# Mutational analysis of an antibody Fv against an SRPBCC family protein

The site on the target, an SRPBCC family protein from Roseobacteraceae, posed a problem of mixed chemistry. Acidic side chains lay among aromatic rings, prolines and exposed loop backbone, so a binder had to cover nonpolar surface without stranding polar groups. All structures and binding effects described here were computed, and none was measured.

Target sequence: MTKTSASVSFATHIDAPLDAVRAAVHDPAWSNWIPFLKSDTCHGDTAGSARVCVMAHPDPQLDGYELRETIVENDRDTGRFGYAIKNPPFPVENLGGVVTTEQTDNGVLAIWTAHFDADPAVLEEIRPMMVQSYHAAFQGLESHANKA

Starting Fv, numbered sequentially along each chain: VH: DVQLQESGPSLVKPSQTLSLTCSVTGDSILLYYRSWIRKFPGNRLEYMGYVASEDSTYYNPSLKSRISITRDTSKNQYYLDLNSVTTEDTATYYCANRDGVYWGQGTLVTVSA VL: DIVLTQSPATLSVTPGNSVSLSCRASQSVESSLHWYQQKSHESPRLLIKYGSRRLSGIPSRFRGRGRGTRFRLSINSVETEDFGMYFCQQSWEDPLTFGGGTKLEIK

In silico complex, binder last:
């Protein structure tokens, strides 16, 4: 089977002030709002900076897994945060993602888009897991942004 | 409930191909890298390689001209083929997840004339 | 290849005493260093991942520490079931490599 380019997206409106949402997203310490992260270690907040995120998961093959990341872009003015993962836990390549935030009449539109190369069978297995994770993460973002 | 079990011959003659099977139950081999590791007499461990898909295979450079790791997702099995064996390939062979959480029991393979 | 050097090669201890095993990497592996125990006639058993993260079910007397090139595994109050081989393994880059091991034996 041959790996193909793939993309997975989840979008929602967050009922919180844009400034509070962006303060959380553009601080690389995402364990502060993402429920499936135990912790992180950030070595800066600009493009090229390293970030290590530690997963929390009931599966022992994933729990405590250390995701090694590079921040690709961090532009609070345009609401774009991008990252790349060097060591994905699944057999995918070139894994990265972008989170965007934009004020709308319905609240802050938040979009999480992941991109990667994967075998189609792998993609079908991980797509619902990724969507569920991004949904849970944005729920945490909304809660976190409203505590400020 | 995840179990890995090696199977195959315990004795192989020099110059032949060593072929082993890892049978996995309680977990799909599709989503995780699956590996082969061997332990030589004298307690030295060598990471031989791993597979996740046809395009996601890694072989230790010390073995790459001789090693093949393949899988059959319909049987939930993956395989080791090591060509042109010598007595120096005598070892206990383990299948394991790349993350080291689950291991098979190991199978001793002796290479002898 | 990243070479992992374990010391000592053999460590003799009376049960109840505490020990510390060392693993040194030829280059930084950051936190991607893991510890295994292997008893006679058993498969390796992962004890500690990422330098210090004990797996569920591993007794608290096993503690790992270190980052970069220098790592240690401590066993407080060694019990008779702890005797056997201990290996470190790095997952920072391919090929994944193991240390030469430390044999923990009864004094």
């Amino acid at each position: 089977m041959t790996k193909t380019s793939a993309s997975v997206s989840f979008a929602t409106h967050i009922d919180a002030p844009l400034d509070a949402v962006r303060a959380a997203v553009h601080d690389p310490a995402w364990s502060n709002w993402i429920p499936f992260l135990k912790s992180d270690t950030c070595h800066g907040d600009t493009a090229g900076s390293a970030r290590v995120c530690v997963m929390a998961h009931p599966d022992p093959q994933l729990d405590g897994y250390e995701l090694r990341e590079t921040i690709v872009e961090n532009d609070r003015d345009t609401g774009r945060f991008g990252y790349a993962i060097k060591n994905p836990p699944f057999p995918v390549e070139n894994l990265g993602g972008v989170v965007t935030t934009e004020q709308t009449d319905n609240g802050v539109l938040a979009i999480w888009t992941a991109h990667f190369d994967a075998d189609p069978a792998v993609l079908e297995e991980i797509r619902p897991m990724m969507v569920q994770s991004y949904h849970a993460a944005f729920q945490g973002l909304e809660s976190h942004a409203n505590k400020a | 409930d995840v179990q890995l079990q090696e199977s195959g011959p315990s004795l192989v003659k020099p110059s032949q191909t060593l072929s082993l099977t890892c049978s996995v139950t309680g977990d799909s081999i599709l989503l995780y890298y699956r590996s082969w590791i061997r332990k030589f007499p004298g307690n030295r461990l060598e990471y031989m390689g791993y597979v996740a898909s046809e395009d996601s295979t890694y072989y230790n450079p010390s073995l790459k001209s001789r090693i093949s790791i393949t899988r059959d997702t319909s049987k939930n099995q993956y395989y080791l083929d090591l060509n042109s064996v010598t007595t120096e390939d005598t070892a206990t062979y383990y299948c394991a997840n790349r993350d080291g959480v689950y291991w098979g029991q190991g199978t001793l393979v002796t290479v002898s004339a | 290849d990243i070479v992992l050097t374990q010391s000592p090669a053999t460590l003799s201890v009376t049960p109840g005493n505490s020990v510390s095993l060392s693993c040194r990497a030829s280059q930084s592996v950051e936190s991607s260093l893991h510890w295994y125990q292997q008893k006679s006639h058993e498969s390796p058993r992962l004890l500690i991942k990422y330098g210090s993260r004990r797996l569920s079910g591993i007794p608290s007397r096993f503690r790992g520490r270190g980052r970069g090139t220098r790592f240690r595994l401590s066993i407080n109050s060694v019990e008779t079931e702890d005797f056997g081989m201990y290996f470190c393994q790095q997952s920072w880059e391919d090929p994944l490599t193991f240390g030469g091991g430390t044999k923990l034996e009864i004094k």

Each step mutated the best design so far, the incumbent, and was compared with it.

Step 1. Heavy-chain L31Y was predicted to be strongly deleterious. The leucine had rested against target F90 and E125, whereas the tyrosine variant could not be placed reliably. A rigid ring may have fitted poorly, but no dependable contacts were available to show this.

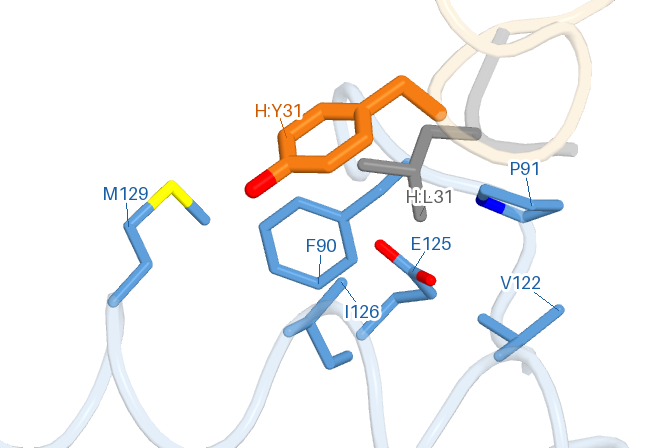
Heavy-chain L31Y near target F90 and E125, with the old side chain gray, the new one orange and target residues blue. Throughout, dashed lines are the polar contacts of just the one model drawn; the discussion ignores those that don't recur across predictions.

Step 2. Heavy-chain D99P was expected to enhance affinity and entered the incumbent. The aspartate had only grazed target Q61; proline hydrogen-bonded to it through the backbone and packed against target Y65. Heavy-chain Y33 gained hydrogen bonds to the backbone of target F90 and V92, although heavy-chain D27 lost its bond to Q61. Stiffening CDR-H3 or removing a negative charge near an acidic surface could have helped.

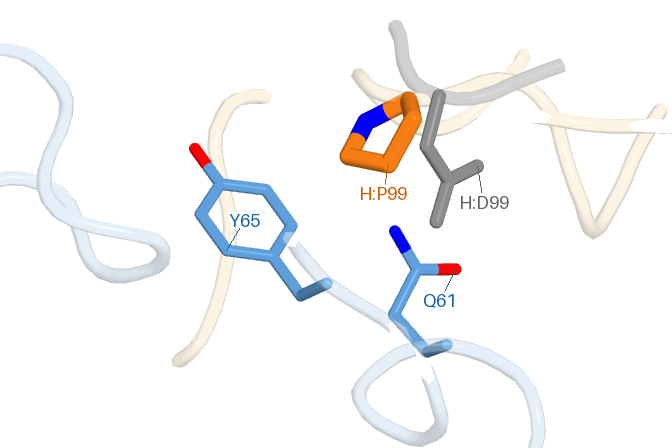
Heavy-chain D99P with target Q61 and Y65.

Step 3. Heavy-chain P99G was computed to be unfavorable, so proline stayed. Glycine made no lasting contact, and the gains at heavy-chain Y33 disappeared. Since glycine is also uncharged, lack of charge seemed insufficient, and its flexibility may have loosened the loop.

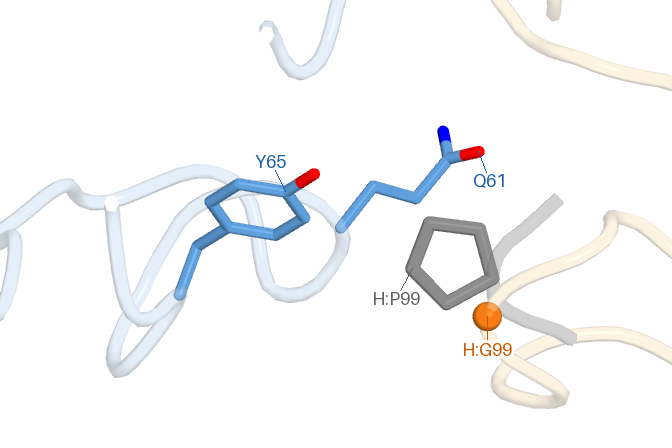
Heavy-chain P99G with target Q61 and Y65.

Step 4. Heavy-chain L31R was predicted to be beneficial and was carried forward. Packing against target F90 gave way to a salt bridge with target E125. Arginine's long, flexible side chain probably suited this position by bringing a positive charge to that helical glutamate.

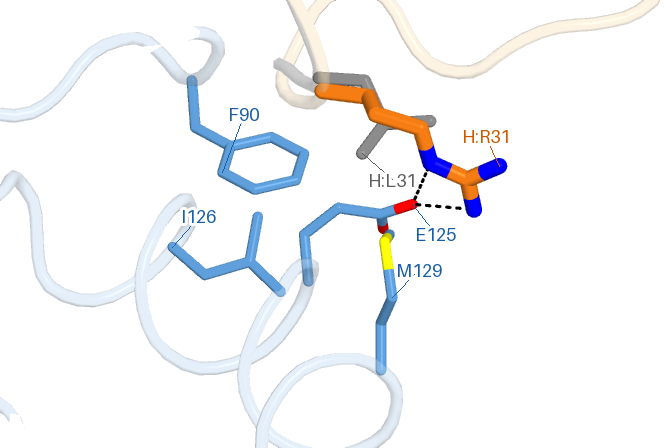
Heavy-chain L31R beside target F90, E125, I126 and M129.

Step 5. Heavy-chain Y32L was expected to reduce affinity greatly. Tyrosine had hydrogen-bonded to target D59 and lain against Q61, L62 and F90. Leucine instead met target F90, P91, V122 and E125 in a shifted binding pose, and heavy-chain L30 lost its helix contacts. The tyrosine therefore appeared to help set the antibody's orientation.

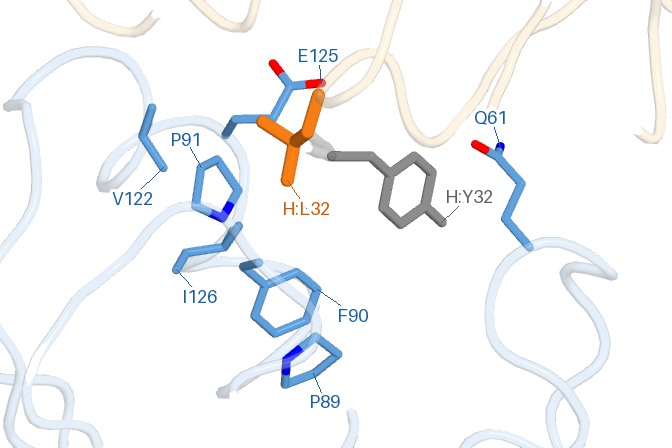
Heavy-chain Y32L among target Q61, F90, P91, V122 and E125.

Step 6. Heavy-chain L30Y with light-chain Y50V was computed to be highly unfavorable. The leucine had covered target A121, V122 and E125, and the light-chain tyrosine had covered target Y65 and E66. No trustworthy arrangement emerged for the mutant, so crowding at one position could not be distinguished from lost packing at the other.

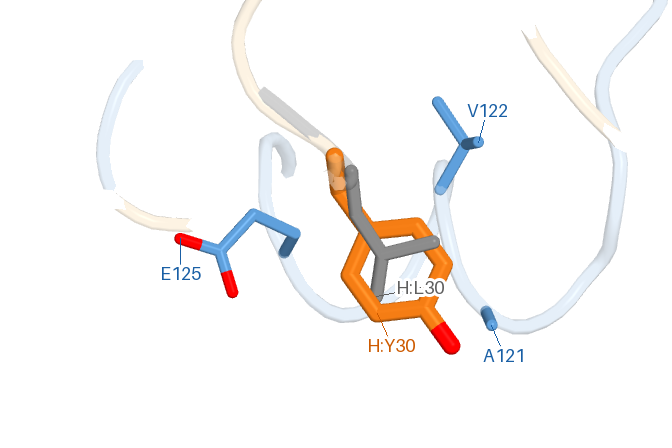
Heavy-chain L30Y with target A121, V122 and E125.

Step 7. For heavy-chain D55S the predicted effect was neutral, and aspartate was retained. Glancing contact with target M1, T2 and K3 became a hydrogen bond to the M1 backbone. A bond to a presumably mobile chain terminus may have been worth little.

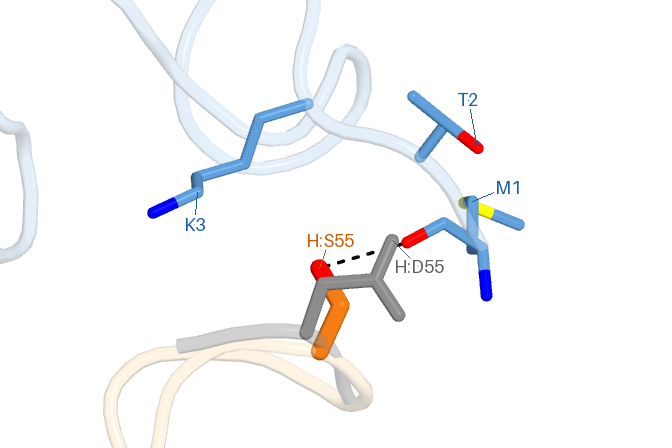
Heavy-chain D55S beside target M1, T2 and K3.

Step 8. Together, heavy-chain Y33W and light-chain R53Q were expected to enhance affinity, and both joined the incumbent. Tryptophan extended the packing on target F90 and P91 to V92, kept the hydrogen bond to the F90 backbone, and exchanged the one at V92 for one at P88. Glutamine gave up contact with target V54 and a salt bridge with E66, instead hydrogen-bonding to E66 and the G64 backbone. Heavy-chain D55 also engaged target T2 and K3. The broader ring and the amide both plausibly suited exposed backbone, but neither could be credited alone.

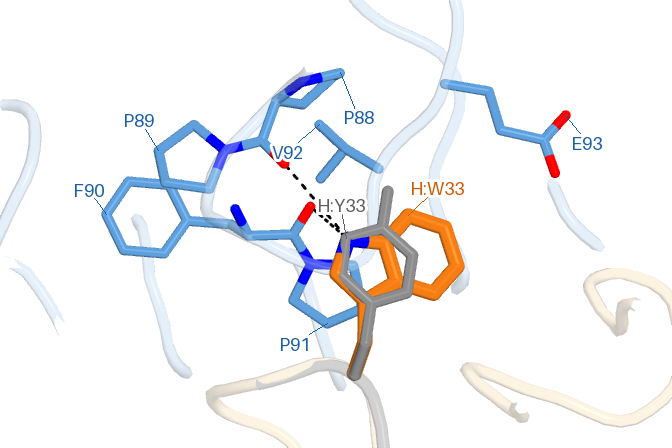
Heavy-chain Y33W along target residues P88 to E93.

Step 9. Heavy-chain P99H with light-chain Y50R was predicted to be severely deleterious. Histidine still touched target Y65 but lacked the bond to Q61, while arginine formed a salt bridge with target E66 and left Y65. Heavy-chain W33 also lost its hydrogen bonds to the target backbone. The new charge pair apparently could not repay these losses.

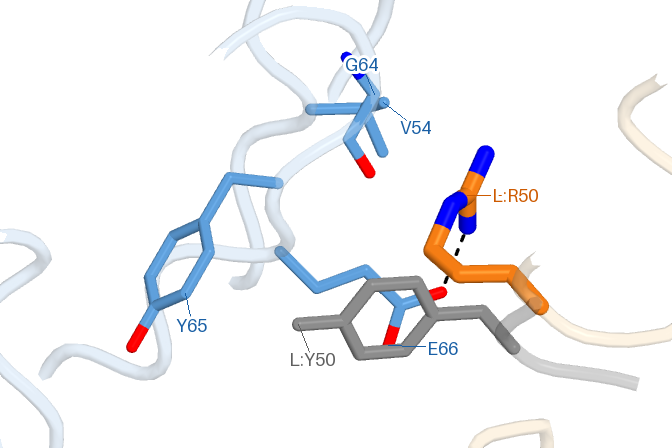
Light-chain Y50R near target V54, G64, Y65 and E66.

Step 10. The heavy-chain pair Y32F and W33E was computed to be very unfavorable. Phenylalanine, lacking the hydroxyl, lost the bond to target D59, and its contact with F90 also lapsed. Glutamate retained only target P91, and heavy-chain R31 switched its salt bridge from target E125 to D59. A carboxylate against nonpolar residues and backbone carbonyls was probably costly, although the mutations were not separated.

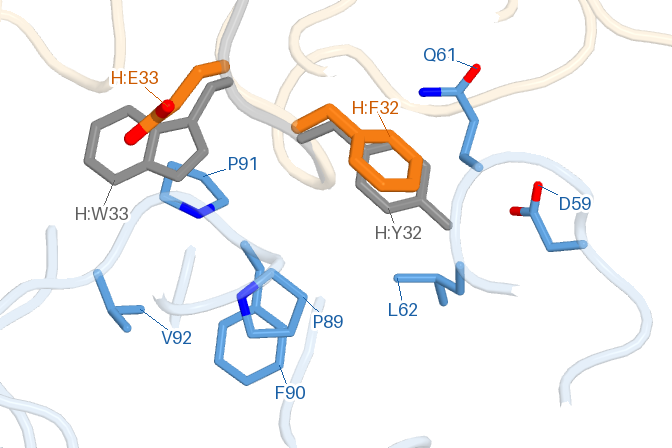
Heavy-chain Y32F and W33E with target D59, Q61, L62, F90 and P91.

Step 11. Combining heavy-chain S28N and R31V was expected to reduce affinity. Asparagine hydrogen-bonded to target E125, which serine had scarcely reached, while valine lay against target F90 and could form no salt bridge. In keeping with step 4, a neutral hydrogen bond seemed an inadequate substitute for the charge pair.

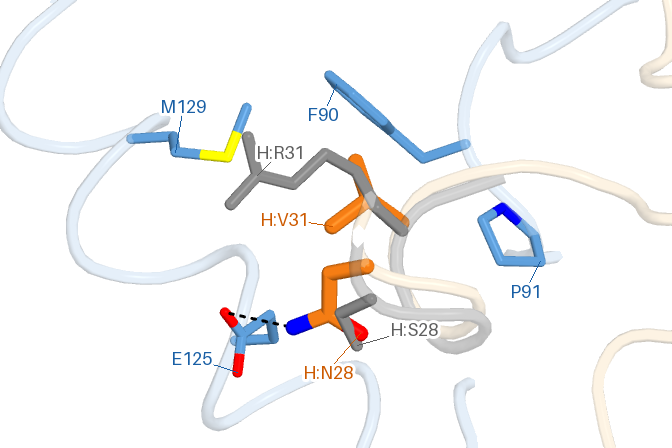
Heavy-chain S28N and R31V near target F90 and E125.

Step 12. Heavy-chain W33P was predicted to be deleterious. Proline preserved packing against target F90 and P91 but lost V92 and the hydrogen bonds to the P88 and F90 backbone. This loop evidently favored a larger side chain bearing a hydrogen-bond donor.

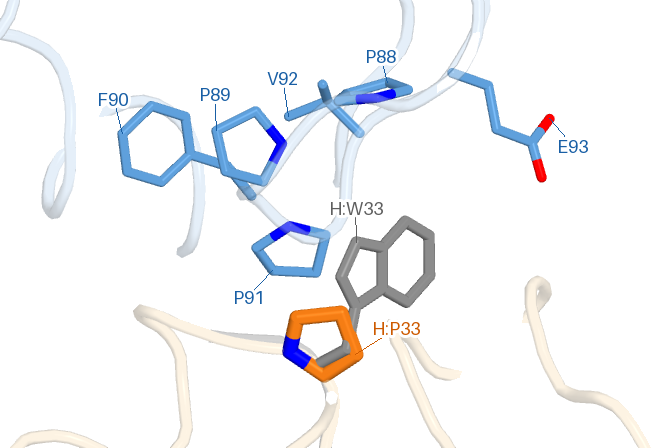
Heavy-chain W33P along target residues P88 to E93.

Step 13. Light-chain Q53R and W92K were jointly computed to be unfavorable. Arginine recovered its earlier contacts with target V54 and E66 at the expense of G64. Lysine sustained neither the packing nor the backbone hydrogen bond that tryptophan had made with target R68. Repulsion from R68 was plausible, but the reversion may also have contributed.

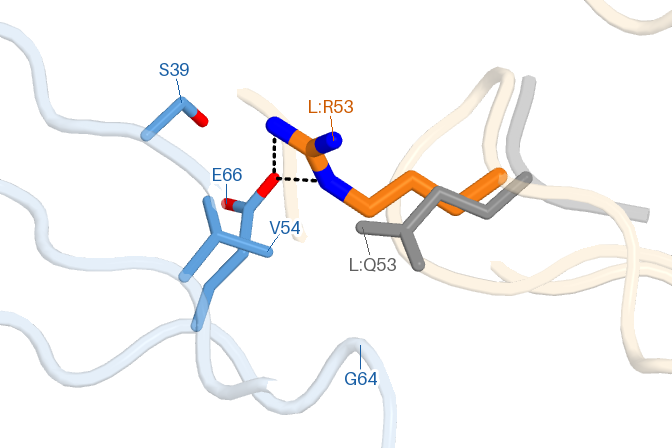
Light-chain Q53R with target S39, V54, G64 and E66.

Step 14. Heavy-chain P99N was predicted to be neutral, leaving the incumbent in place. Asparagine lost the contact with target Y65 but hydrogen-bonded to the backbone of Q61. Proline's rigidity thus seemed dispensable, and a bond to Q61 better distinguished these residues from aspartate and glycine.

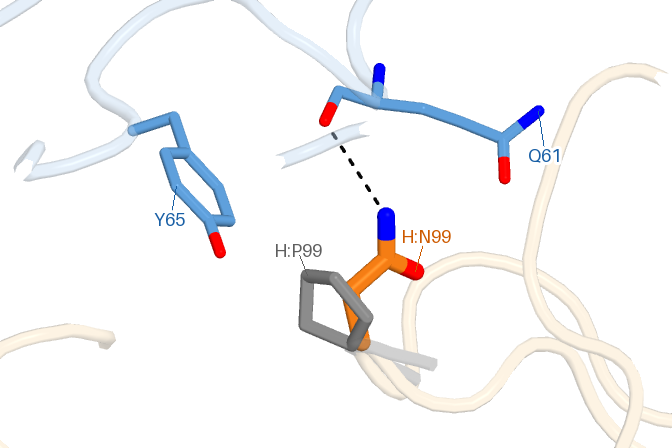
Heavy-chain P99N with target Q61 and Y65.

Step 15. Heavy-chain P99Y with light-chain Y50K was expected to reduce affinity sharply. The new tyrosine merely brushed target Q61, and lysine touched only target E66, so neither position still covered Y65. Heavy-chain W33 again lost its hydrogen bonds, suggesting a disturbance across the interface.

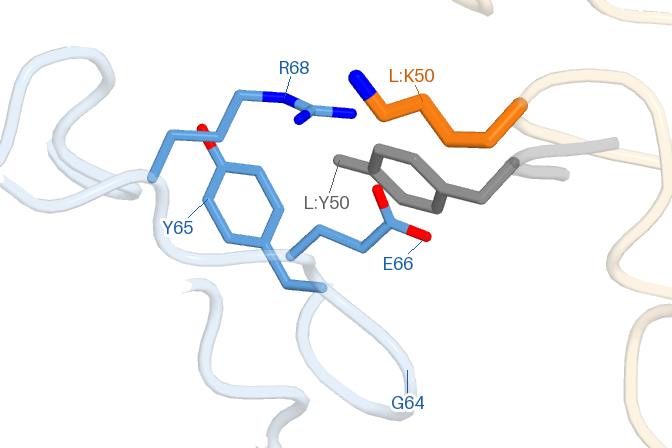
Light-chain Y50K beside target G64, Y65, E66 and R68.

Step 16. Light-chain Y50K alone was computed to be strongly unfavorable. Contact with target E66 persisted, but packing against Y65 and the hydrogen bonds of heavy-chain W33 were lost. This mutation could therefore have accounted for the preceding result, and it implied that aromatic packing mattered more here than complementary charge.

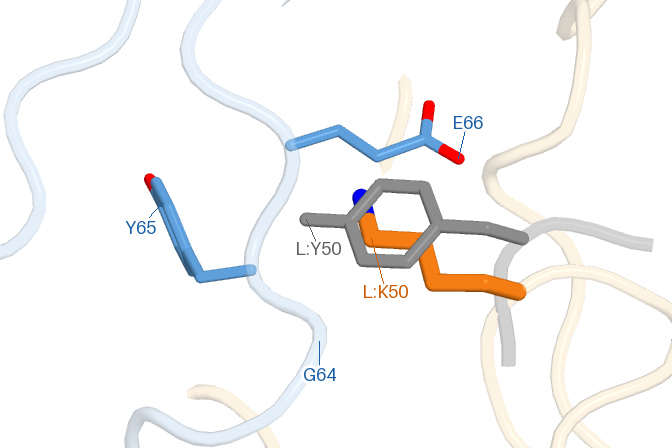
Light-chain Y50K with target G64, Y65 and E66.

The best design overall was the incumbent from step 8, carrying heavy-chain L31R, Y33W and D99P and light-chain R53Q. It was predicted to bind far better than the starting Fv, with a confidently modelled interface.

Final sequence: VH: DVQLQESGPSLVKPSQTLSLTCSVTGDSILRYWRSWIRKFPGNRLEYMGYVASEDSTYYNPSLKSRISITRDTSKNQYYLDLNSVTTEDTATYYCANRPGVYWGQGTLVTVSA VL: DIVLTQSPATLSVTPGNSVSLSCRASQSVESSLHWYQQKSHESPRLLIKYGSQRLSGIPSRFRGRGRGTRFRLSINSVETEDFGMYFCQQSWEDPLTFGGGTKLEIK

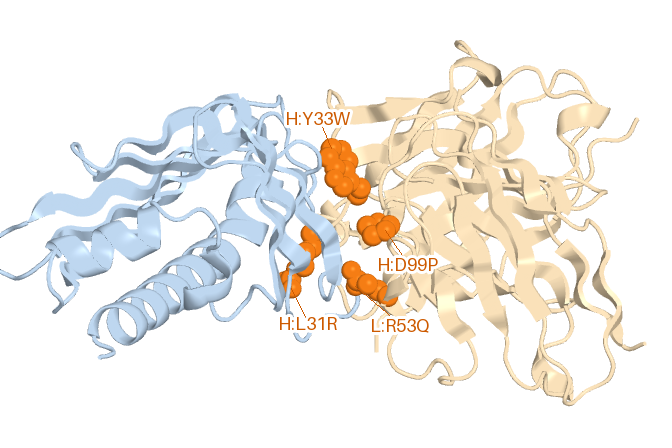
The final complex, with the target pale blue, the binder pale orange and side chains that differ from the start as orange spheres.

The predictions favored an interface carried by aromatic residues: heavy-chain Y32 between target D59 and F90, heavy-chain W33 offering a broad ring and a donor to the target's P88–V92 loop, and light-chain Y50 against target Y65 and E66. Around these they favored arginine at heavy-chain 31 for target E125, and proline or asparagine at heavy-chain 99 for a hydrogen bond to target Q61. Support for heavy-chain L30 on the helix, light-chain Q53 at target G64 and E66, and light-chain W92 at target R68 came only from paired mutations. The predictions argued against leucine at heavy-chain 32, small or acidic residues at 33, tyrosine at 31, and glycine or aspartate at 99. Despite the site's acidity, they also disfavored adding positive charge at the cost of an aromatic contact.